User: What surface does this antibody Fv cover on its target, a TfoX N-terminal domain-containing protein from Chloroflexota?

Target: MPEMPKFTKSSAEVVERFRAALDRHAAPDLVLKPMFGYQCAWINGNMATGLFADEWWVRVSEPDRDALLALPGAHPFEPMPGRSMGRYVVLPPDVAAGTADLDAWLTKAFEFTRSMPPKVK

Starting antibody: VH: EVQLVESGAEVKKPGSSVKVSCMASGGNFDRSVFSWVRQAPGQGLEWMGGIAARFLLTNYAQKFQGRVTITADASTSTVYMELSSLRSEDTAVYYCARTEGDEDDFFYYDALNVWGQGTTVTVSS VL: QSALTQPASLSGSPGQSITISCSGSSSDLNDDSDVSWYQQHPGKAPKLIIYDNSKRPSGVSDRLSGSKSGTTASLTISGLQAEDEADYYCSSFGEEDYLVFGGGTKLTVL

Predicted complex (target, then binder):
């Protein structure tokens, strides 16, 4: 049988960039907690943005999701081939590297997530 | 209603492998993260690794990297942990534990809500 | 060597309140951390008694309470009873490993 996929740690460079971005967007309702060992930012119990290996995904409104997916290098978040979390979109590499509109997309993600009903655990 | 039932006790020789099963009932298997936690006699709890069942994505503790393999079979609602190259220090009770996420964040996990009864593995020559 | 530090043992008398500490580095335990606590009686599996720093699962006594401040989490048991005699473990997300446990505290009720 084929071997199961193994956890691939996010690179230190990507983690540093992710944390720096969260600092730029710091707010009392923004919480950094891991999602199964990957960096993830939460607002009121809803996931707004995070890492999966070296990929940086966001959740935005449906119109913004469609706009983001139209950019070269964006794709639906798919932790395992064929099993997508289609509500989430992986940022193009040039956006994730901060050489394009990273903070604009993060603002859209945080605004959308703040509009969602809070989750209670 | 939510239960985890583990396979029976094992006695193993050094250098061999053991595979412990954990059958889940109740809840939503695909939205669960399963962990394996062991406890040597008179010692504390030690997280070995876990699996996010929907994606079969594993995450192993550094101490066990290369010796532990965690797998899941959704058709039988069963999770497995295999530990290879056994030594006497691996004598312990092995627990499986479960957290169930919701539709949007089934990767989320910080509490082990449900525990199996534990499987004693004894490694002796 | 545990990433989270707990006292190895504590004791108290019936009716007293006792607090078990759980300390970590700022990487392992901070304002964003969700600390959980587990109770384990001899020969039994651990049982979740506190999650999200201070929340109790259904069926857990309100004599047990959790809190977190800075890099320290605390479990307080008020009105100690014989049934509280057990081992107690905290857990949090770790820097290296996804989950880490404290070394455990043996609570004796005298």

Reply: It covers a hydrophobic patch formed by target M35, F36, P79 and M85, bordered by basic residues including K33, R59, R83 and K119. Every structure and binding outcome here is computed rather than measured. Antibody residues carry HC for heavy chain or LC for light chain, and unprefixed residues are the target's. Numbering is sequential along each chain. Each mutant is compared with the baseline, the best design so far.

User: What does LC F93D do?

Reply: LC F93, in CDR-L3, rests against target P34. Aspartate there is expected to hurt, so the starting design stays. The new residue touches K33 instead, and although salt bridges form elsewhere, backbone hydrogen bonds from HC T58 and HC D104 disappear. A small charged group is probably a poor substitute for a ring against proline.

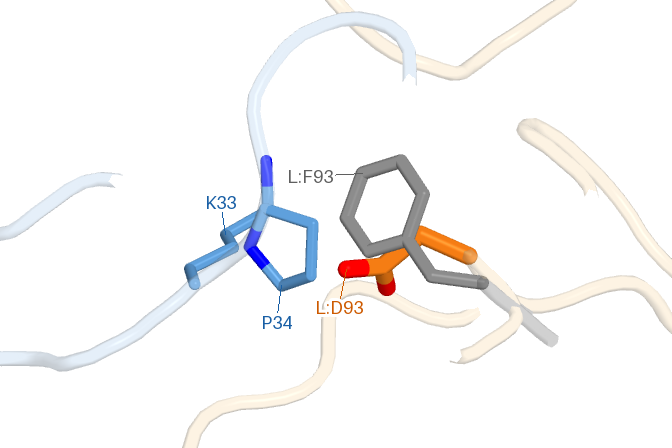
LC F93D near target K33 and P34, with the old side chain gray, the new one orange and target residues blue. In every panel, a dashed line is a polar contact in that particular model; the description keeps to bonds found in a majority of the models.

User: How about HC R54Y with HC F107L?

Reply: In CDR-H2, HC R54 hydrogen-bonds through its backbone to target R83. In CDR-H3, HC F107 lies on M35, F36, P79 and M85. The pair is expected to help and becomes the baseline. HC Y54 keeps the bond and also packs against R83, while HC L107 retains M35, P79 and M85. Removing a positive charge beside R83 may contribute, as may leucine's fit, but their effects cannot be separated.

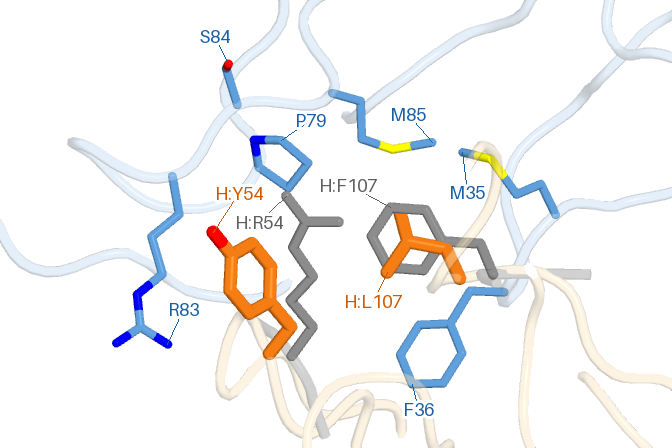
HC R54Y and HC F107L with target M35, F36, P79, R83, S84 and M85.

User: And HC T58I with LC D34T?

Reply: HC T58 only grazes target F7 and F36, while LC D34, in CDR-L1, forms a salt bridge with K33. This mutant is expected to hurt badly and is dropped. HC I58 reaches M4, LC T34 hardly meets K33, and HC N59 loses its hydrogen bond to the F36 backbone. The missing charge pair, the added bulk or both could be responsible.

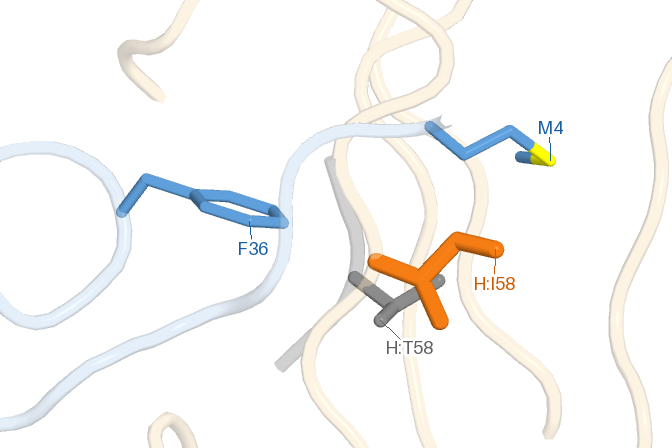
HC T58I with target M4 and F36.

User: What happens with HC Y54F?

Reply: HC Y54 lies against target R83 and bonds to it through the backbone. Removing the hydroxyl is expected to hurt a great deal, so tyrosine stays. Phenylalanine keeps both interactions, but HC F55 leaves R83, HC N59 leaves F7, and HC D104 loses its salt bridge with R87. The hydroxyl may matter indirectly; the local contacts do not explain so large an effect.

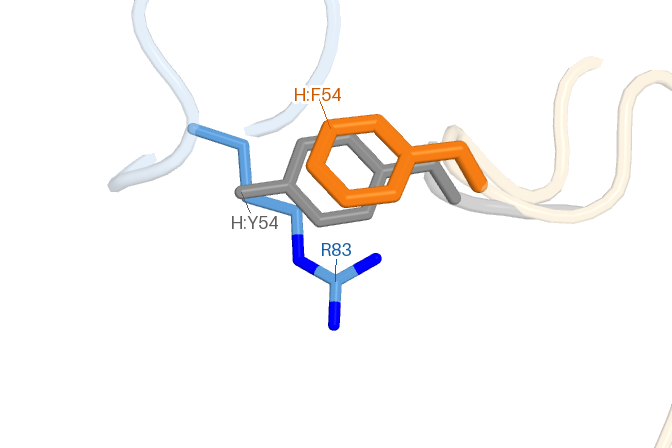
HC Y54F beside target R83.

User: What if HC T58D, HC D105N and HC Y108R come together?

Reply: HC T58 skims target F7 and F36. In CDR-H3, HC D105 pairs with K119, and HC Y108 hydrogen-bonds to K33 while touching K33, M35 and W42. The combination is expected to hurt severely, leaving the baseline unchanged. The antibody shifts on the target: HC D58 makes a backbone hydrogen bond to K9, HC N105 meets M35 and W42, and HC R108 finds no stable partner. Losing an acid and adding a base in CDR-H3 plausibly suits this lysine-rich edge poorly, though no mutation is isolated.

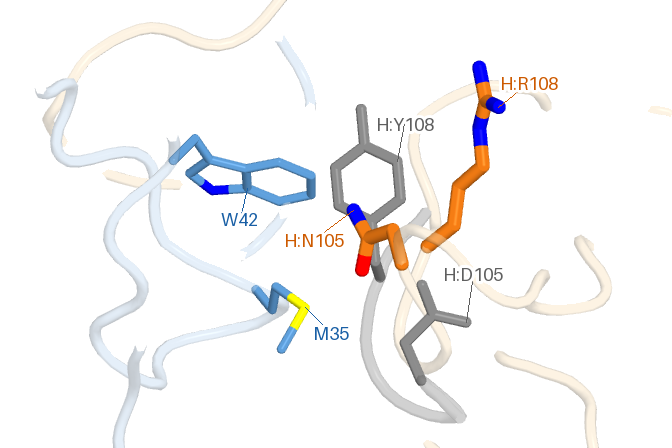
HC D105N and HC Y108R near target M35 and W42, with the old binder laid onto the new pose.

User: What about HC T58A?

Reply: The threonine, in CDR-H2, has only marginal contact with target F7 and F36. Alanine is expected to help and is carried forward. It touches them just as lightly, but HC F55 gains contact with S84, HC L107 with F77 and LC Y51 with K121. A smaller side chain may let the loops settle better, consistent with the poor showing of the mutants carrying isoleucine or aspartate here.

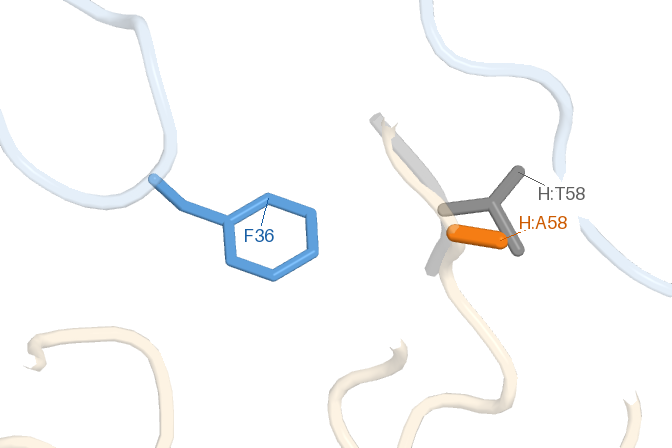
HC T58A beside target F36.

User: How does HC Y108R fare with LC D32N?

Reply: HC Y108 contacts target K33, M35 and W42. LC D32, in CDR-L1, touches V31 and L32 and hydrogen-bonds to the latter's backbone. Together the mutations are expected to hurt, and the baseline stands. HC R108 keeps W42 and bonds to the G45 backbone, but sits near K33, K119 and K121. LC N32 keeps the packing without the hydrogen bond. Charge repulsion is a likely cost, though this pair alone cannot establish it.

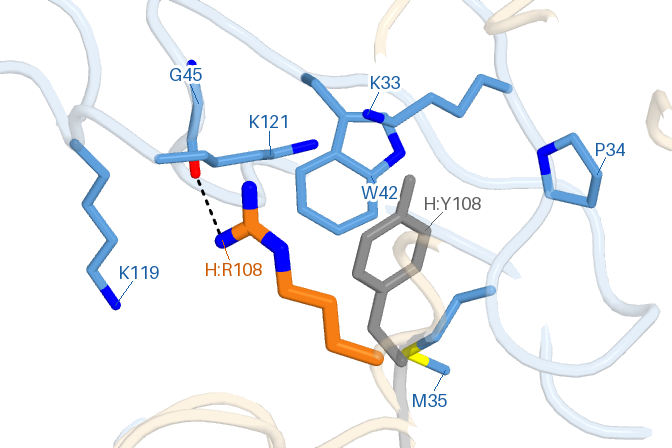
HC Y108R among target K33, M35, W42, G45, K119 and K121.

User: And HC V33L with HC F55M?

Reply: HC V33, in CDR-H1, scarcely reaches target F36, whereas HC F55 spreads across P79, M80, R83, S84 and M85. These mutations are expected to hurt greatly and are discarded. HC L33 now presses on F36, but HC L107 loses F36 and P79, and HC M55 holds only F52 and P79. Losing the ring's broad coverage could explain this, as could crowding around F36.

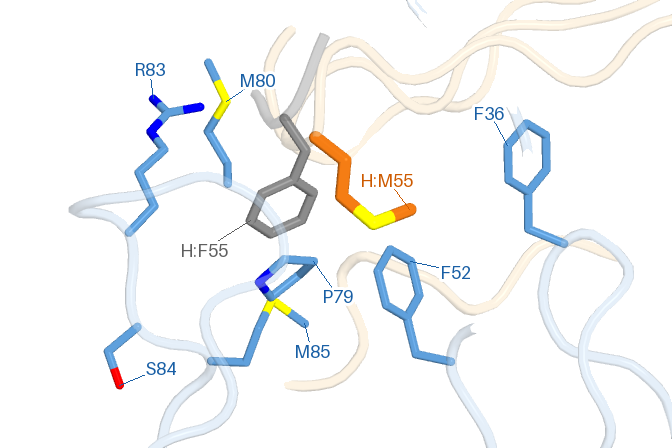
HC F55M with target F36, F52, P79, M80, R83, S84 and M85.

User: What does LC D32N do alone?

Reply: The aspartate sits against target V31 and L32, bonding to the L32 backbone. The swap is expected to make little difference, so the baseline is retained. Asparagine makes the same contacts here, suggesting that this position does not need a negative charge.

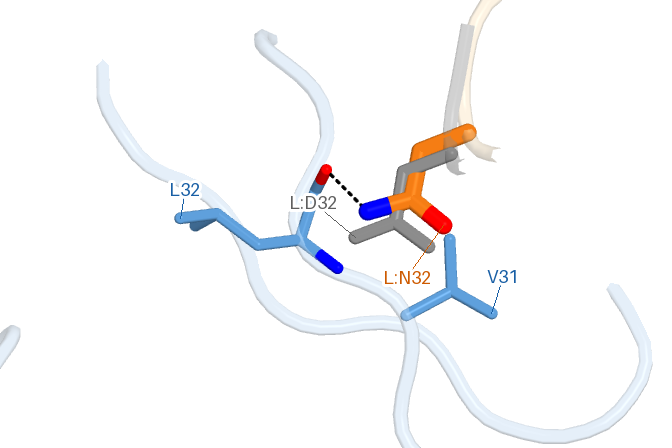
LC D32N beside target V31 and L32.

User: What about HC A52I?

Reply: HC A52, in CDR-H2, sits against target F36. Isoleucine is expected to hurt, and alanine stays. The F36 contact persists and some others form, but HC F55 loses R83 and S84, and HC L56 loses M80. The branched side chain probably nudges its loop neighbours out of place.

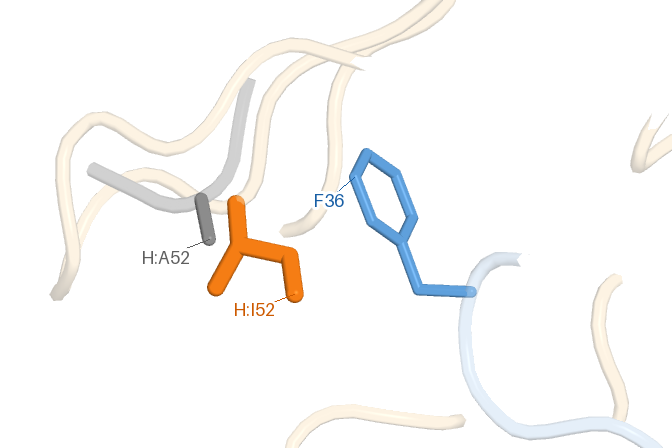
HC A52I beside target F36.

User: And HC Y108R by itself?

Reply: The tyrosine lies on target K33, M35 and W42 and hydrogen-bonds to K33. On its own, arginine is expected to hurt and is not kept. It touches W42 and bonds to the G45 backbone, but gives up M35 and puts positive charge near K119. Repulsion and lost ring packing are the likely costs. Since LC D32N alone is about neutral, arginine probably explains their joint result too.

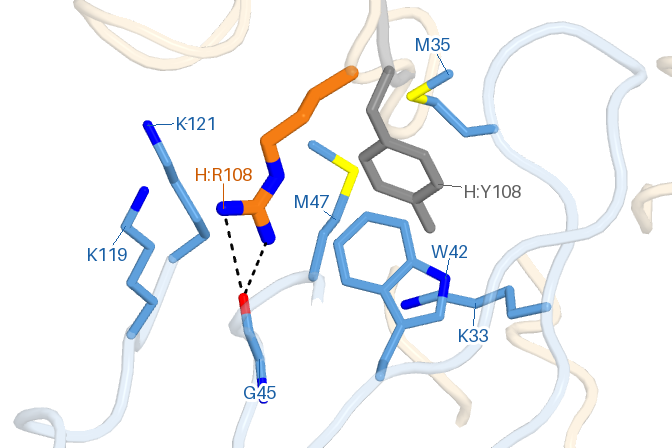
HC Y108R with target K33, M35, W42, G45, M47, K119 and K121.

User: What comes of HC D105Q, LC D32N and LC Y98P together?

Reply: In this baseline, HC D105 touches target M47, LC D32 meets V31 and L32, and LC Y98, in CDR-L3, covers P34, F36 and G37. This mutant is expected to help, and all three mutations enter the baseline. HC Q105 hydrogen-bonds to R59 and the backbones of G45 and M47, and packs against M47 and K119. LC N32 preserves its contacts, while LC P98 touches only G37. Glutamine's reach and its ability to both donate and accept hydrogen bonds may outweigh the losses, which include the bond from HC Y108 to K33. Still, the credit belongs to the set.

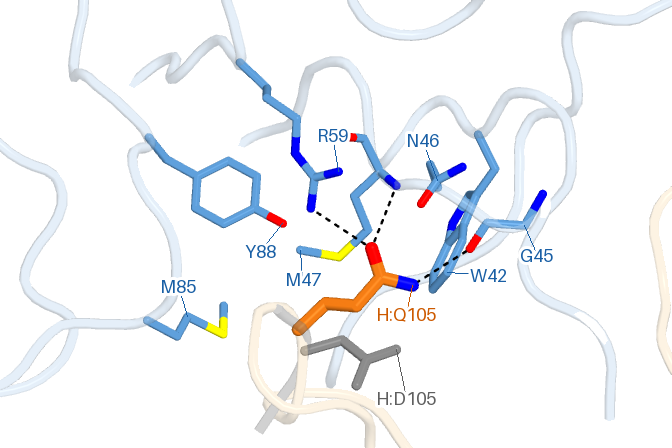
HC D105Q among target W42, G45, N46, M47 and R59.

User: How about HC Y54D?

Reply: HC Y54 still has its packing and backbone bond with target R83. Aspartate is expected to hurt sharply, so tyrosine remains. It keeps the bond and adds a salt bridge to R83, but the packing goes, and HC F55 loses R83 and S84. A charge pair apparently cannot replace tyrosine, and given the phenylalanine result, neither can a ring alone.

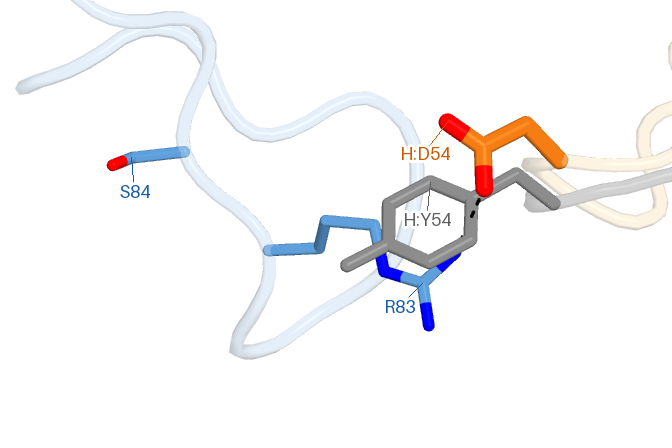
HC Y54D beside target R83 and S84.

User: What about HC L57T with HC L107I?

Reply: HC L57 contacts target P5, F7, F36 and F52, while HC L107 contacts M35, F36, F52, P79 and M85. Changing both is expected to hurt heavily, and the leucines stay. HC T57 merely brushes the surface, and HC I107 keeps only M35. Both replacements branch close to the backbone and probably fill the hydrophobic patch less well, though their shares of the loss are unknown.

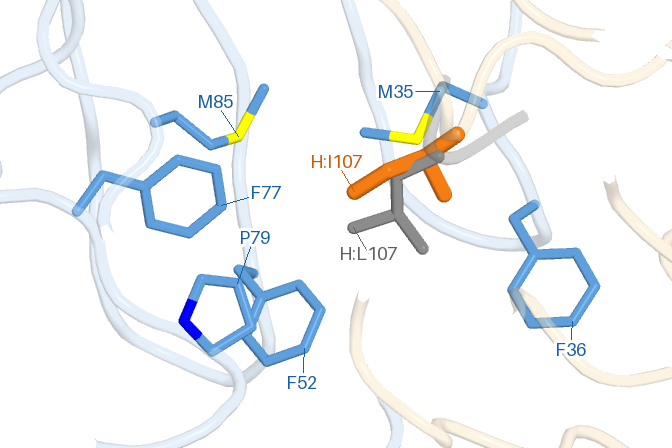
HC L107I with target M35, F36, F52, F77, P79 and M85.

User: Which design comes out best, and what does this target want from a binder?

Reply: The best design carries HC R54Y, HC T58A, HC D105Q, HC F107L, LC D32N and LC Y98P. It is predicted to bind far better than the start, with a confidently modelled interface.

Final antibody: VH: EVQLVESGAEVKKPGSSVKVSCMASGGNFDRSVFSWVRQAPGQGLEWMGGIAAYFLLANYAQKFQGRVTITADASTSTVYMELSSLRSEDTAVYYCARTEGDEDQFLYYDALNVWGQGTTVTVSS VL: QSALTQPASLSGSPGQSITISCSGSSSDLNDNSDVSWYQQHPGKAPKLIIYDNSKRPSGVSDRLSGSKSGTTASLTISGLQAEDEADYYCSSFGEEDPLVFGGGTKLTVL

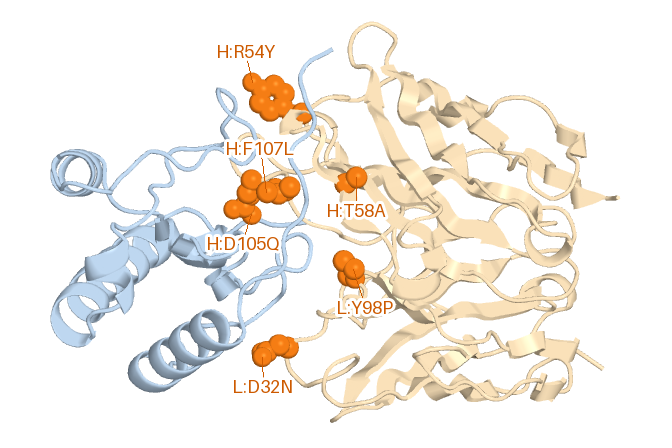
The whole final complex, with the target pale blue, the binder pale orange and side chains that differ from the start as orange spheres.

The predictions favor a hydrophobic centre, with HC F55, HC L57 and HC L107 covering target M35, F36, F52, P79 and M85. Beside it they favor tyrosines, HC Y54 against R83 and HC Y108 against M35 and W42, and small side chains at HC 52 and HC 58.

Around the rim, the best model uses acids to meet the target's bases: HC D104 with R59 and K119, LC D34 with K33, and HC D110 and LC D52 with K121. Glutamine at HC 105 supplies hydrogen bonds as part of a favored combination, and LC 32 accepts aspartate or asparagine.

The predictions disfavor arginine at HC 108, phenylalanine or aspartate at HC 54, isoleucine at HC 52 and aspartate at LC 93, as well as combinations that thin the hydrophobic centre. On this surface, they favor preserving close packing over trading it for a new salt bridge.